Researcher: The target is a STAS domain-containing protein from an unclassified Helicobacter, possibly just one domain of it. The site is a mostly helical surface with adjoining loops.

Target sequence: MEISTRLIENKAEILIIGVMNDYTEYLDMKNIIKSKIASDLGLVFYFVNSNSISSYILGYILKLKDIDKRNIDIIVSNAKLYNFLHSIDFDNFFDIKIKEYE

Starting binder, an 86-residue minibinder: MSEEEKEKEYERLRKKRGKILRKFGYGFAKLPDNKEALEEANKYMEELLKIVKEEKRKVSKEHKERIDGIEKYLEEMKKKLEELEQ

This is the structural model for those sequences.
């Protein structure tokens, strides 16, 4: 699992490459967002090379949207992850786009 | 049930599952700091598994592969919760 961030216009893009299934990986992501990204920036979560997202990460993204009132977009690199998110109703909470990663 | 009624029932159960998943996610957001959140997460996990069981019984076979995939995902998350209890 690899996490990187970059500023795109007025949003921070969080690029997540690989499988994030472990609690430790969730804590690493949470710490990066809390310590390195301004709290007033919108967030773009870009999931690459993953067929699923852990409940820790899904729950944290929901908390960011509904409790912290952050502007959140989600990009996934493949249709399998998109279909998973659709099946658990996540596309009713977020605008989710598919974008192949080069 | 007709195919139309089966599809309406799937939509109802899918939306119900989504609402409970939202509550489950809030529980996970608390876990580093709160033992009570673990109990809350286990409660919602049981509710989610009940919904999936109902989905498997009531919906057309067109949705069964997706529902089976969701069930596998939920069982994996349940194992993670059990690891945290130890």
């Amino acid at each position: 699992m690899e996490i990187s961030t970059r500023l795109i216009e007025n949003k921070a893009e969080i690029l997540i490459i690989g499988v994030m299934n472990d609690y430790t990986e969730y804590l690493d992501m949470k710490n990066i967002i809390k310590s390195k990204i301004a709290s007033d920036l919108g967030l773009v979560f870009y999931f690459v090379n993953s067929n699923s997202i852990s409940s820790y990460i899904l729950g944290y993204i929901l908390k960011l949207k509904d409790i912290d009132k952050r502007n959140i977009d989600i990009i996934v690199s493949n249709a399998k992850l998109y279909n998973f998110l659709h099946s658990i109703d996540f596309d009713n909470f977020f605008d989710i786009k598919i974008k192949e990663y080069e | 049930m007709s195919e139309e009624e089966k599809e309406k029932e799937y939509e109802r159960l899918r939306k119900k599952r989504g609402k409970i998943l939202r509550k489950f996610g809030y529980g996970f957001a608390k876990l580093p700091d709160n033992k009570e959140a673990l109990e809350e997460a286990n409660k919602y996990m049981e509710e989610l598994l009940k919904i999936v069981k109902e989905e498997k019984r009531k919906v057309s076979k067109e949705h069964k592969e997706r529902i089976d995939g969701i069930e596998k995902y939920l069982e994996e998350m349940k194992k993670k919760l059990e690891e945290l209890e130890q």

Modeller: Every structure and effect here comes from a computational prediction of the interface, not from measurement. Mutations always refer to the binder.

Researcher: What does Leu21Phe/Met77Gln do, in helices 1 and 3?

Modeller: It ranks far higher and becomes the parent sequence. The starting binder has no reliable placement, but now Phe21 rests on the target's Leu58 and Ile88, while Gln77 packs against target Ser54 and Ser55 and hydrogen-bonds to the latter. Each suits its surroundings, one greasy and one polar, though their contributions can't be separated.

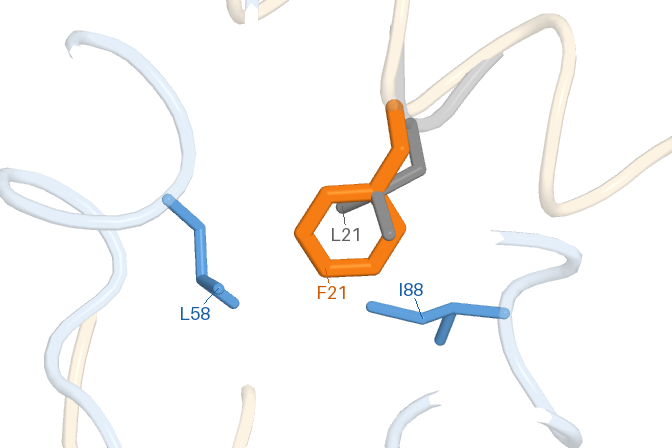
Leu21Phe beside target Leu58 and Ile88, with the old side chain gray, the new one orange and target residues blue. Dashes in these pictures mark polar contacts in a single prediction; the text counts only contacts that most of the models share.

Researcher: And Arg66Asp, in helix 3?

Modeller: Predicted binding is stronger, so it stays. Neither residue touches the target consistently, and binder Leu81 loses its packing on target Tyr56, so the contacts don't explain the gain.

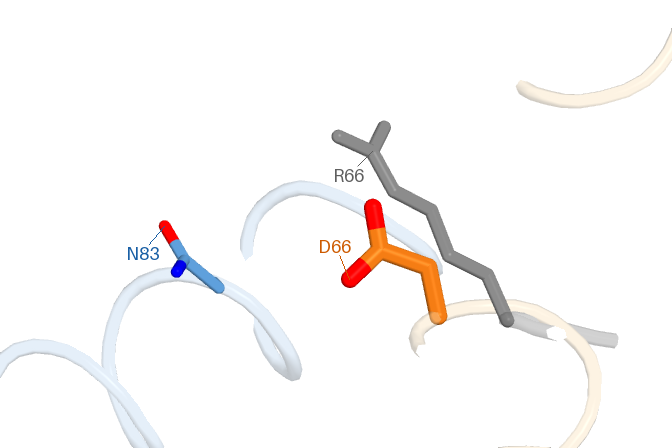
Arg66Asp with target Asn83.

Researcher: What about Gly25Ala, in helix 1?

Modeller: The calculation favors it, and it is kept. Glycine only grazes target Ser55 and Gly59, whereas alanine's methyl meets Leu58 and may also steady the helix. Elsewhere, binder Lys15 gains a salt bridge to target Asp89, while binder Arg14 loses one to Asp91.

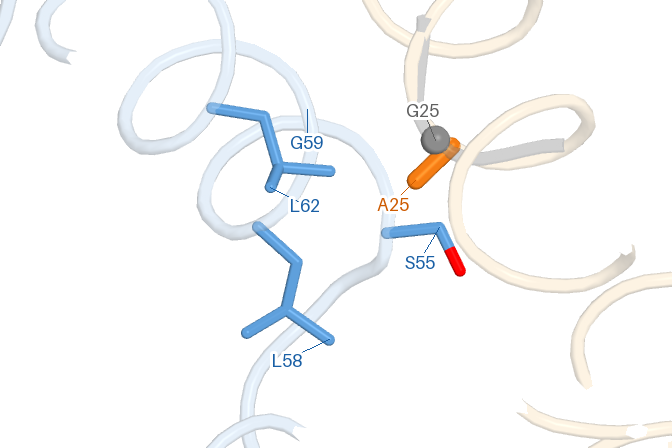
Gly25Ala with target Ser55, Leu58, Gly59 and Leu62.

Researcher: Further along that helix, Ala29Glu?

Modeller: It ranks about level, so the parent sequence stands. Glutamate keeps alanine's contacts with target Tyr26 and Gly59, adding a hydrogen bond to that tyrosine, packing on Tyr60 and a salt bridge to Lys30. The cost of taking a charge out of water may cancel these gains.

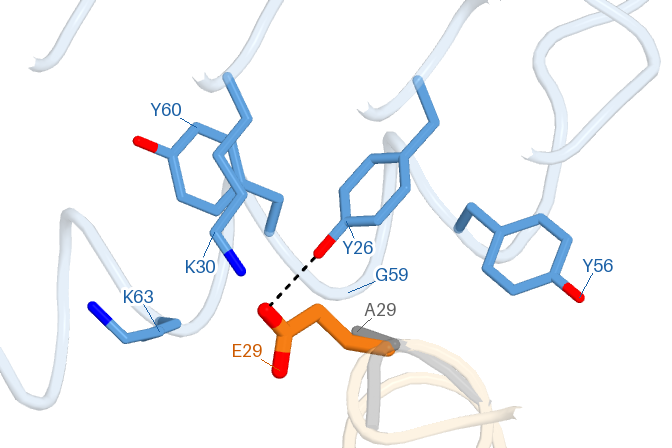
Ala29Glu with target Tyr26, Lys30, Gly59 and Tyr60.

Researcher: How does Tyr26Val fare, in the binder's helix 1?

Modeller: It is expected to enhance affinity and carries forward. The tyrosine lies against target Leu62, Lys63 and Asp66, hydrogen-bonding to Asp66 and the Leu62 backbone. Valine keeps only the Leu62 packing. Perhaps a compact hydrophobic group fits more easily, but the contacts alone don't account for it.

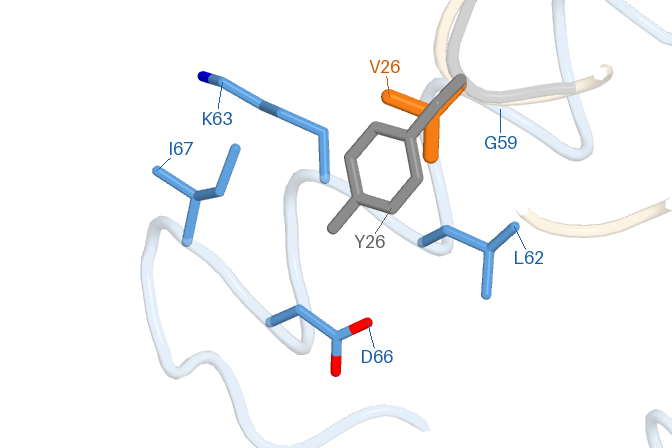
Tyr26Val with target Leu62, Lys63 and Asp66.

Researcher: What happens with Lys15Tyr, also in helix 1?

Modeller: It ranks lower and is dropped. Lysine forms a salt bridge with target Asp89, which the uncharged tyrosine merely brushes. Losing that charge pair is the likely cost.

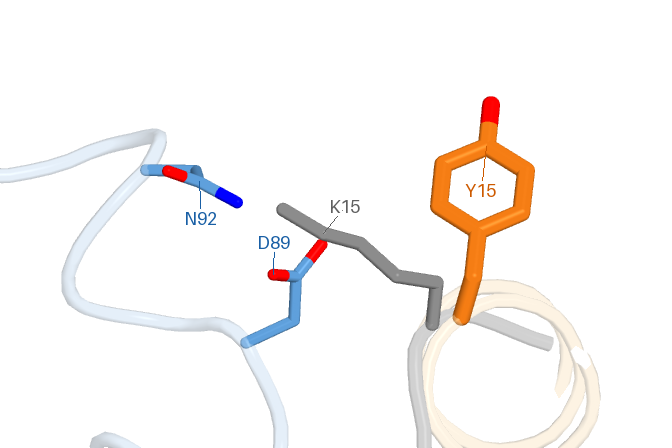
Lys15Tyr with target Asp89 and Asn92.

Researcher: And Leu31Lys/Lys80Tyr, in a loop and helix 3?

Modeller: The pair is disfavored by the calculation, so neither stays. Leu31 lightly touches target Tyr23 and Tyr56, while lysine there finds no lasting partner. Tyr80 trades a hydrogen bond to the target's Asn21 backbone for packing on Asn21 and Tyr56. Binder Ala25 also leaves target Leu58. Either mutation could be responsible.

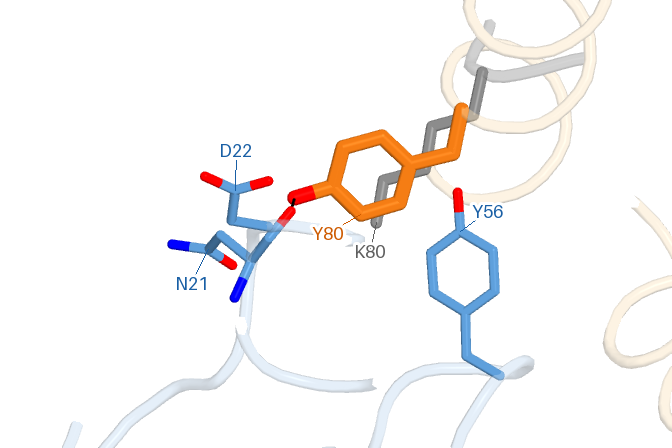
Lys80Tyr with target Asn21, Asp22 and Tyr56.

Researcher: What of Phe28Ile/Gln77Asn, in helices 1 and 3?

Modeller: Predicted binding is much weaker, and the parent sequence is retained. Phe28 covers target Ser55 and Tyr56, but isoleucine reaches only Tyr56. Asn77 still hydrogen-bonds to Ser55, though binder Tyr73 loses a bond to that serine. Both replacements are smaller, so together they may loosen the fit around it.

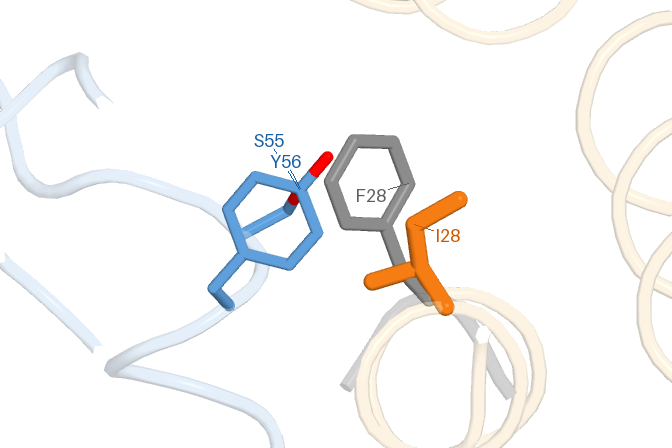
Phe28Ile with target Ser55 and Tyr56.

Researcher: How about Arg14Val/Phe28Asn, both in helix 1?

Modeller: That ranks far lower and is discarded. Arg14 bonds to the target's His86 backbone, packs on His86 and Ser87, and pairs with Asp89. Valine simply rests on Ser87 and Asp89. Asn28 hydrogen-bonds to target Ser55 and touches Tyr56, yet binder Tyr73 again loses a bond to Ser55. The missing charge and missing ring could both matter.

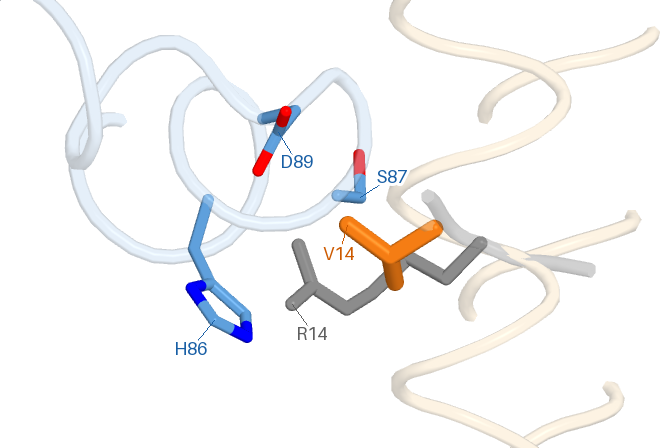
Arg14Val with target His86, Ser87 and Asp89.

Researcher: Lys15Phe/Pro32Ser, in helix 1 and the following loop?

Modeller: It is expected to reduce affinity sharply, so it isn't kept. Phenylalanine hardly reaches target Asp89, and both Lys15 and binder Arg14 lose their salt bridges there. Ser32 keeps proline's packing on target Tyr23 and adds hydrogen bonds to Tyr23 and Lys30, which apparently can't make up the loss.

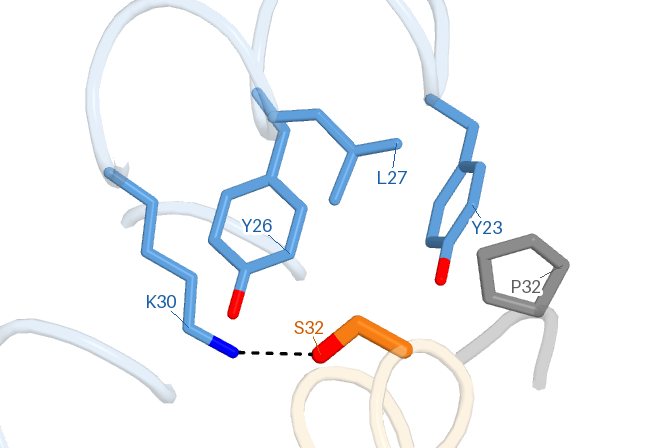
Pro32Ser with target Tyr23, Tyr26, Leu27 and Lys30, the old binder overlaid on the new pose.

Researcher: What does Tyr73Phe/Gln77Leu do, in helix 3?

Modeller: The calculation strongly disfavors it, and the parent sequence holds. The binder no longer settles into a dependable pose. In the parent, Tyr73 packs on target Ser52, Ile53 and Phe84 and hydrogen-bonds to Ile53 and Ser55, while Gln77 also bonds to Ser55. Removing both hydroxyl and amide probably leaves those polar groups without partners.

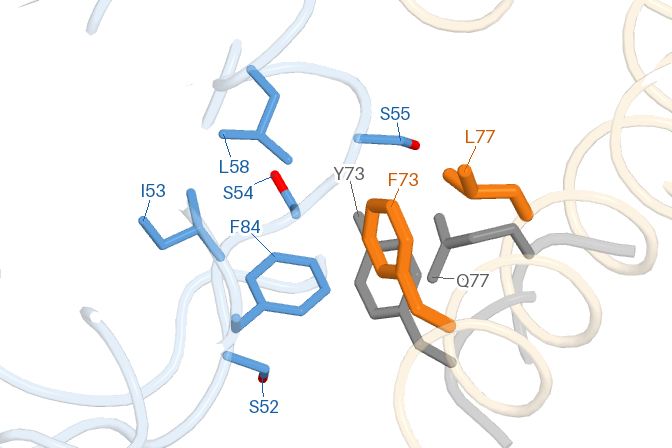
Tyr73Phe/Gln77Leu with target Ser52, Ile53, Ser55 and Phe84.

Researcher: And the loop mutation Pro32Ser alone?

Modeller: Predicted binding is weaker, so proline stays. Serine still packs on target Tyr23 and adds a hydrogen bond to it. Proline's rigid ring may hold the loop in shape or sit better against the aromatic side chain.

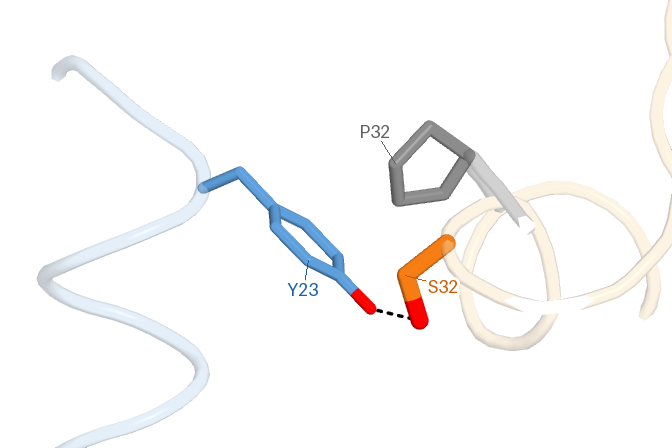
Pro32Ser with target Tyr23.

Researcher: What about Arg17Leu/Ile70Val, in helices 1 and 3?

Modeller: This ranks higher and becomes the parent sequence. Leu17 gives up arginine's bond to the target's Ser87 backbone and only skims that residue. Val70 touches target Ile88 as well as isoleucine's partner, Phe84. Binder Tyr10 now engages target His86 and Ser87, and binder Arg14 regains Asp91. The helices may seat better, though neither mutation can take sole credit.

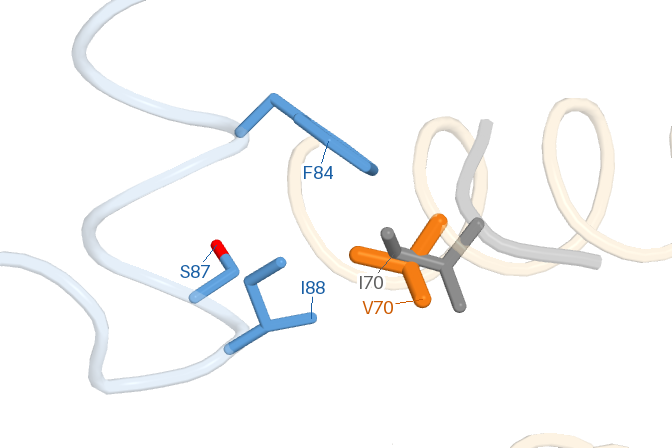
Ile70Val with target Phe84, Ser87 and Ile88.

Researcher: How does Tyr73Trp do, in helix 3?

Modeller: It is expected to reduce affinity and is set aside. Tryptophan keeps the bond to the target's Ile53 backbone and packs on Ser55, Leu58 and Phe84, but loses tyrosine's hydrogen bonds to Ser55. Helix 1 contacts shift too, with binder Ala25 leaving target Leu58 and Val26 leaving Leu62. The larger ring may displace that helix.

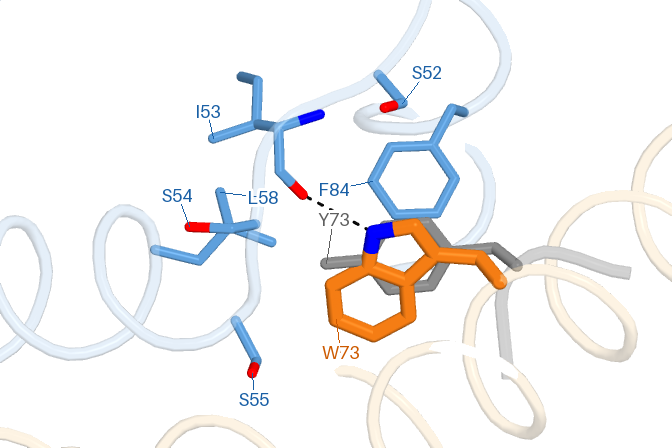
Tyr73Trp with target Ile53, Ser55, Leu58 and Phe84.

Researcher: And Ala29Glu/Glu39Lys, in helices 1 and 2?

Modeller: Predicted binding is essentially unchanged, and neither is adopted. Glu29 again reaches target Tyr26, Tyr60 and Lys30, here giving up alanine's Tyr56 contact and backbone bond to Tyr26. Binder position 39 has no steady target partner with either charge.

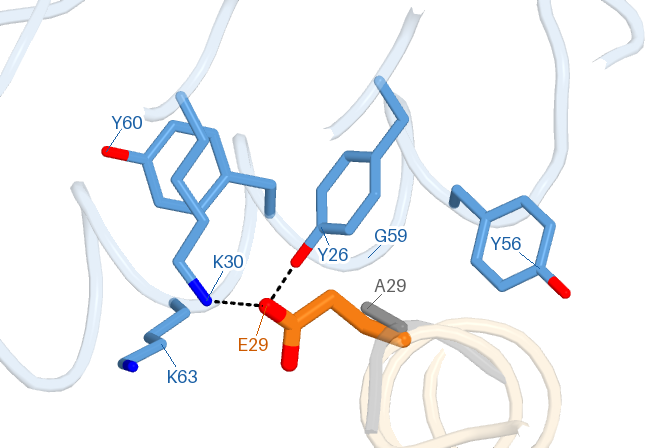
Ala29Glu with target Tyr26, Lys30, Tyr56 and Tyr60.

Researcher: What does Gly69Gln bring, in helix 3?

Modeller: The calculation is indifferent, so glycine remains. It makes no lasting contact, whereas glutamine bonds to the target's Lys80 backbone and packs on Lys80 and Phe84. Pinning down a flexible side chain may cost as much as those contacts return.

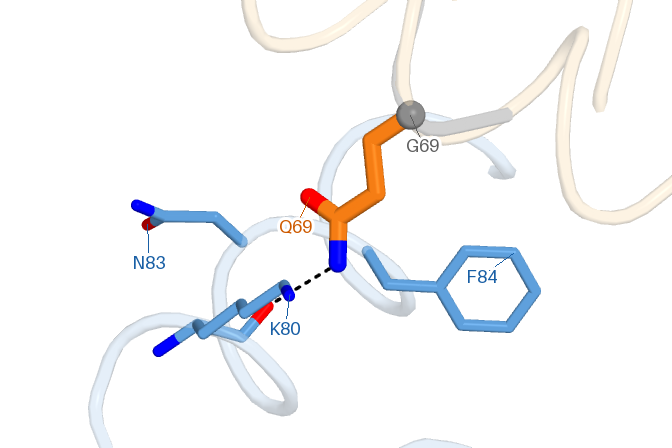
Gly69Gln with target Lys80, Asn83 and Phe84.

Researcher: Arg14Ile/Arg22Glu, both in helix 1?

Modeller: Predicted binding is far weaker, and both arginines stay. Ile14 still packs on target His86 and Ser87 but loses the backbone bond and the salt bridges to Asp89 and Asp91. Glu22 keeps packing on target Leu62 and Phe93, yet loses its own Asp89 bridge and puts negative charge near target Asp66. With packing preserved, electrostatics is the likely cause.

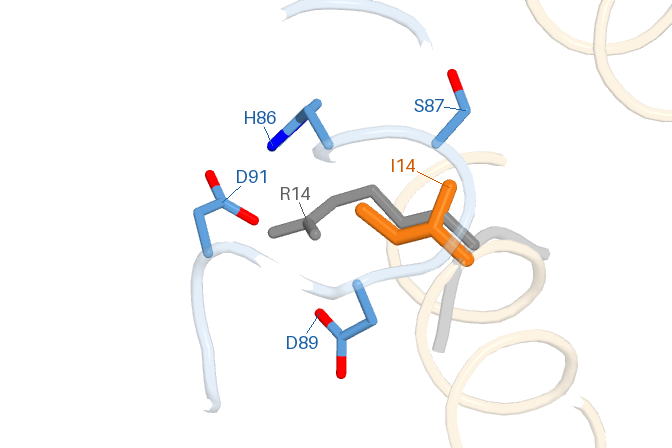
Arg14Ile with target His86, Ser87, Asp89 and Asp91.

Researcher: And Arg14His/Tyr73Leu, in helices 1 and 3?

Modeller: It ranks far lower, with no trustworthy pose, and is dropped. Histidine is short and mostly neutral, an unlikely substitute for arginine at target Asp89 and Asp91. Leucine can't supply tyrosine's side-chain hydrogen bonds at target Ile53 and Ser55. Either loss, or both, could undo the docking.

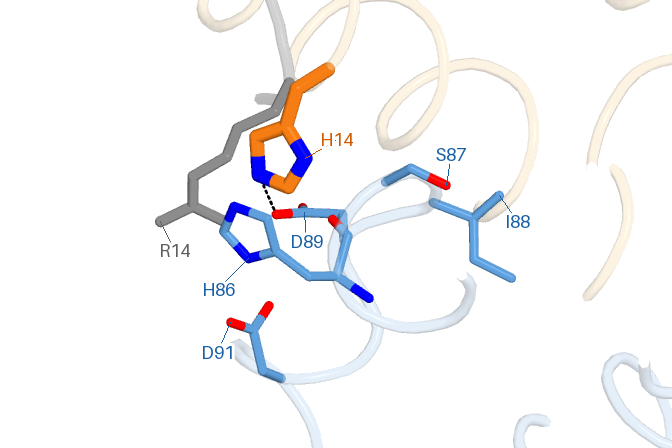
Arg14His with target His86, Ser87, Asp89 and Asp91.

Researcher: Which design is best overall?

Modeller: The parent sequence from the Arg17Leu/Ile70Val step, which also carries Leu21Phe, Gly25Ala, Tyr26Val, Arg66Asp and Met77Gln. It ranks far above the start, with a confidently predicted interface.

Final binder: MSEEEKEKEYERLRKKLGKIFRKFAVGFAKLPDNKEALEEANKYMEELLKIVKEEKRKVSKEHKEDIDGVEKYLEEQKKKLEELEQ

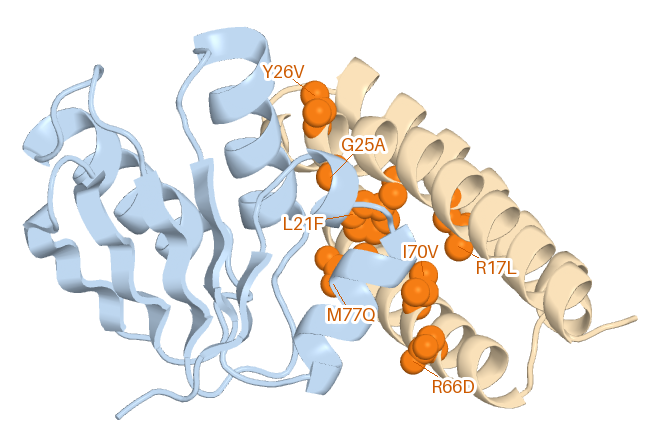
The final complex, target pale blue and binder pale orange, with side chains that differ from the start as orange spheres.

Researcher: So what does this target want from a binder?

Modeller: The predictions favor hydrophobic packing flanked by two polar regions. Binder Phe21 covers target Leu58, Ile88 and Phe90, with compact Ala25, Val26 and Val70 against Leu58, Leu62 and Phe84. On one side, positive Arg14, Lys15 and Arg22 meet target Asp89, with Arg14 also reaching Asp91. On the other, binder Tyr73 and Gln77 hydrogen-bond to target Ser55, while Phe28 and Pro32 rest on target Tyr56 and Tyr23. Several of these preferences rest only on paired mutations.

The predictions argue against removing those positive charges, stripping the polar groups from binder positions 73 and 77, enlarging 73, shrinking 28 or swapping the loop proline for serine. Extra polar contacts from binder positions 29 and 69 bring no predicted benefit.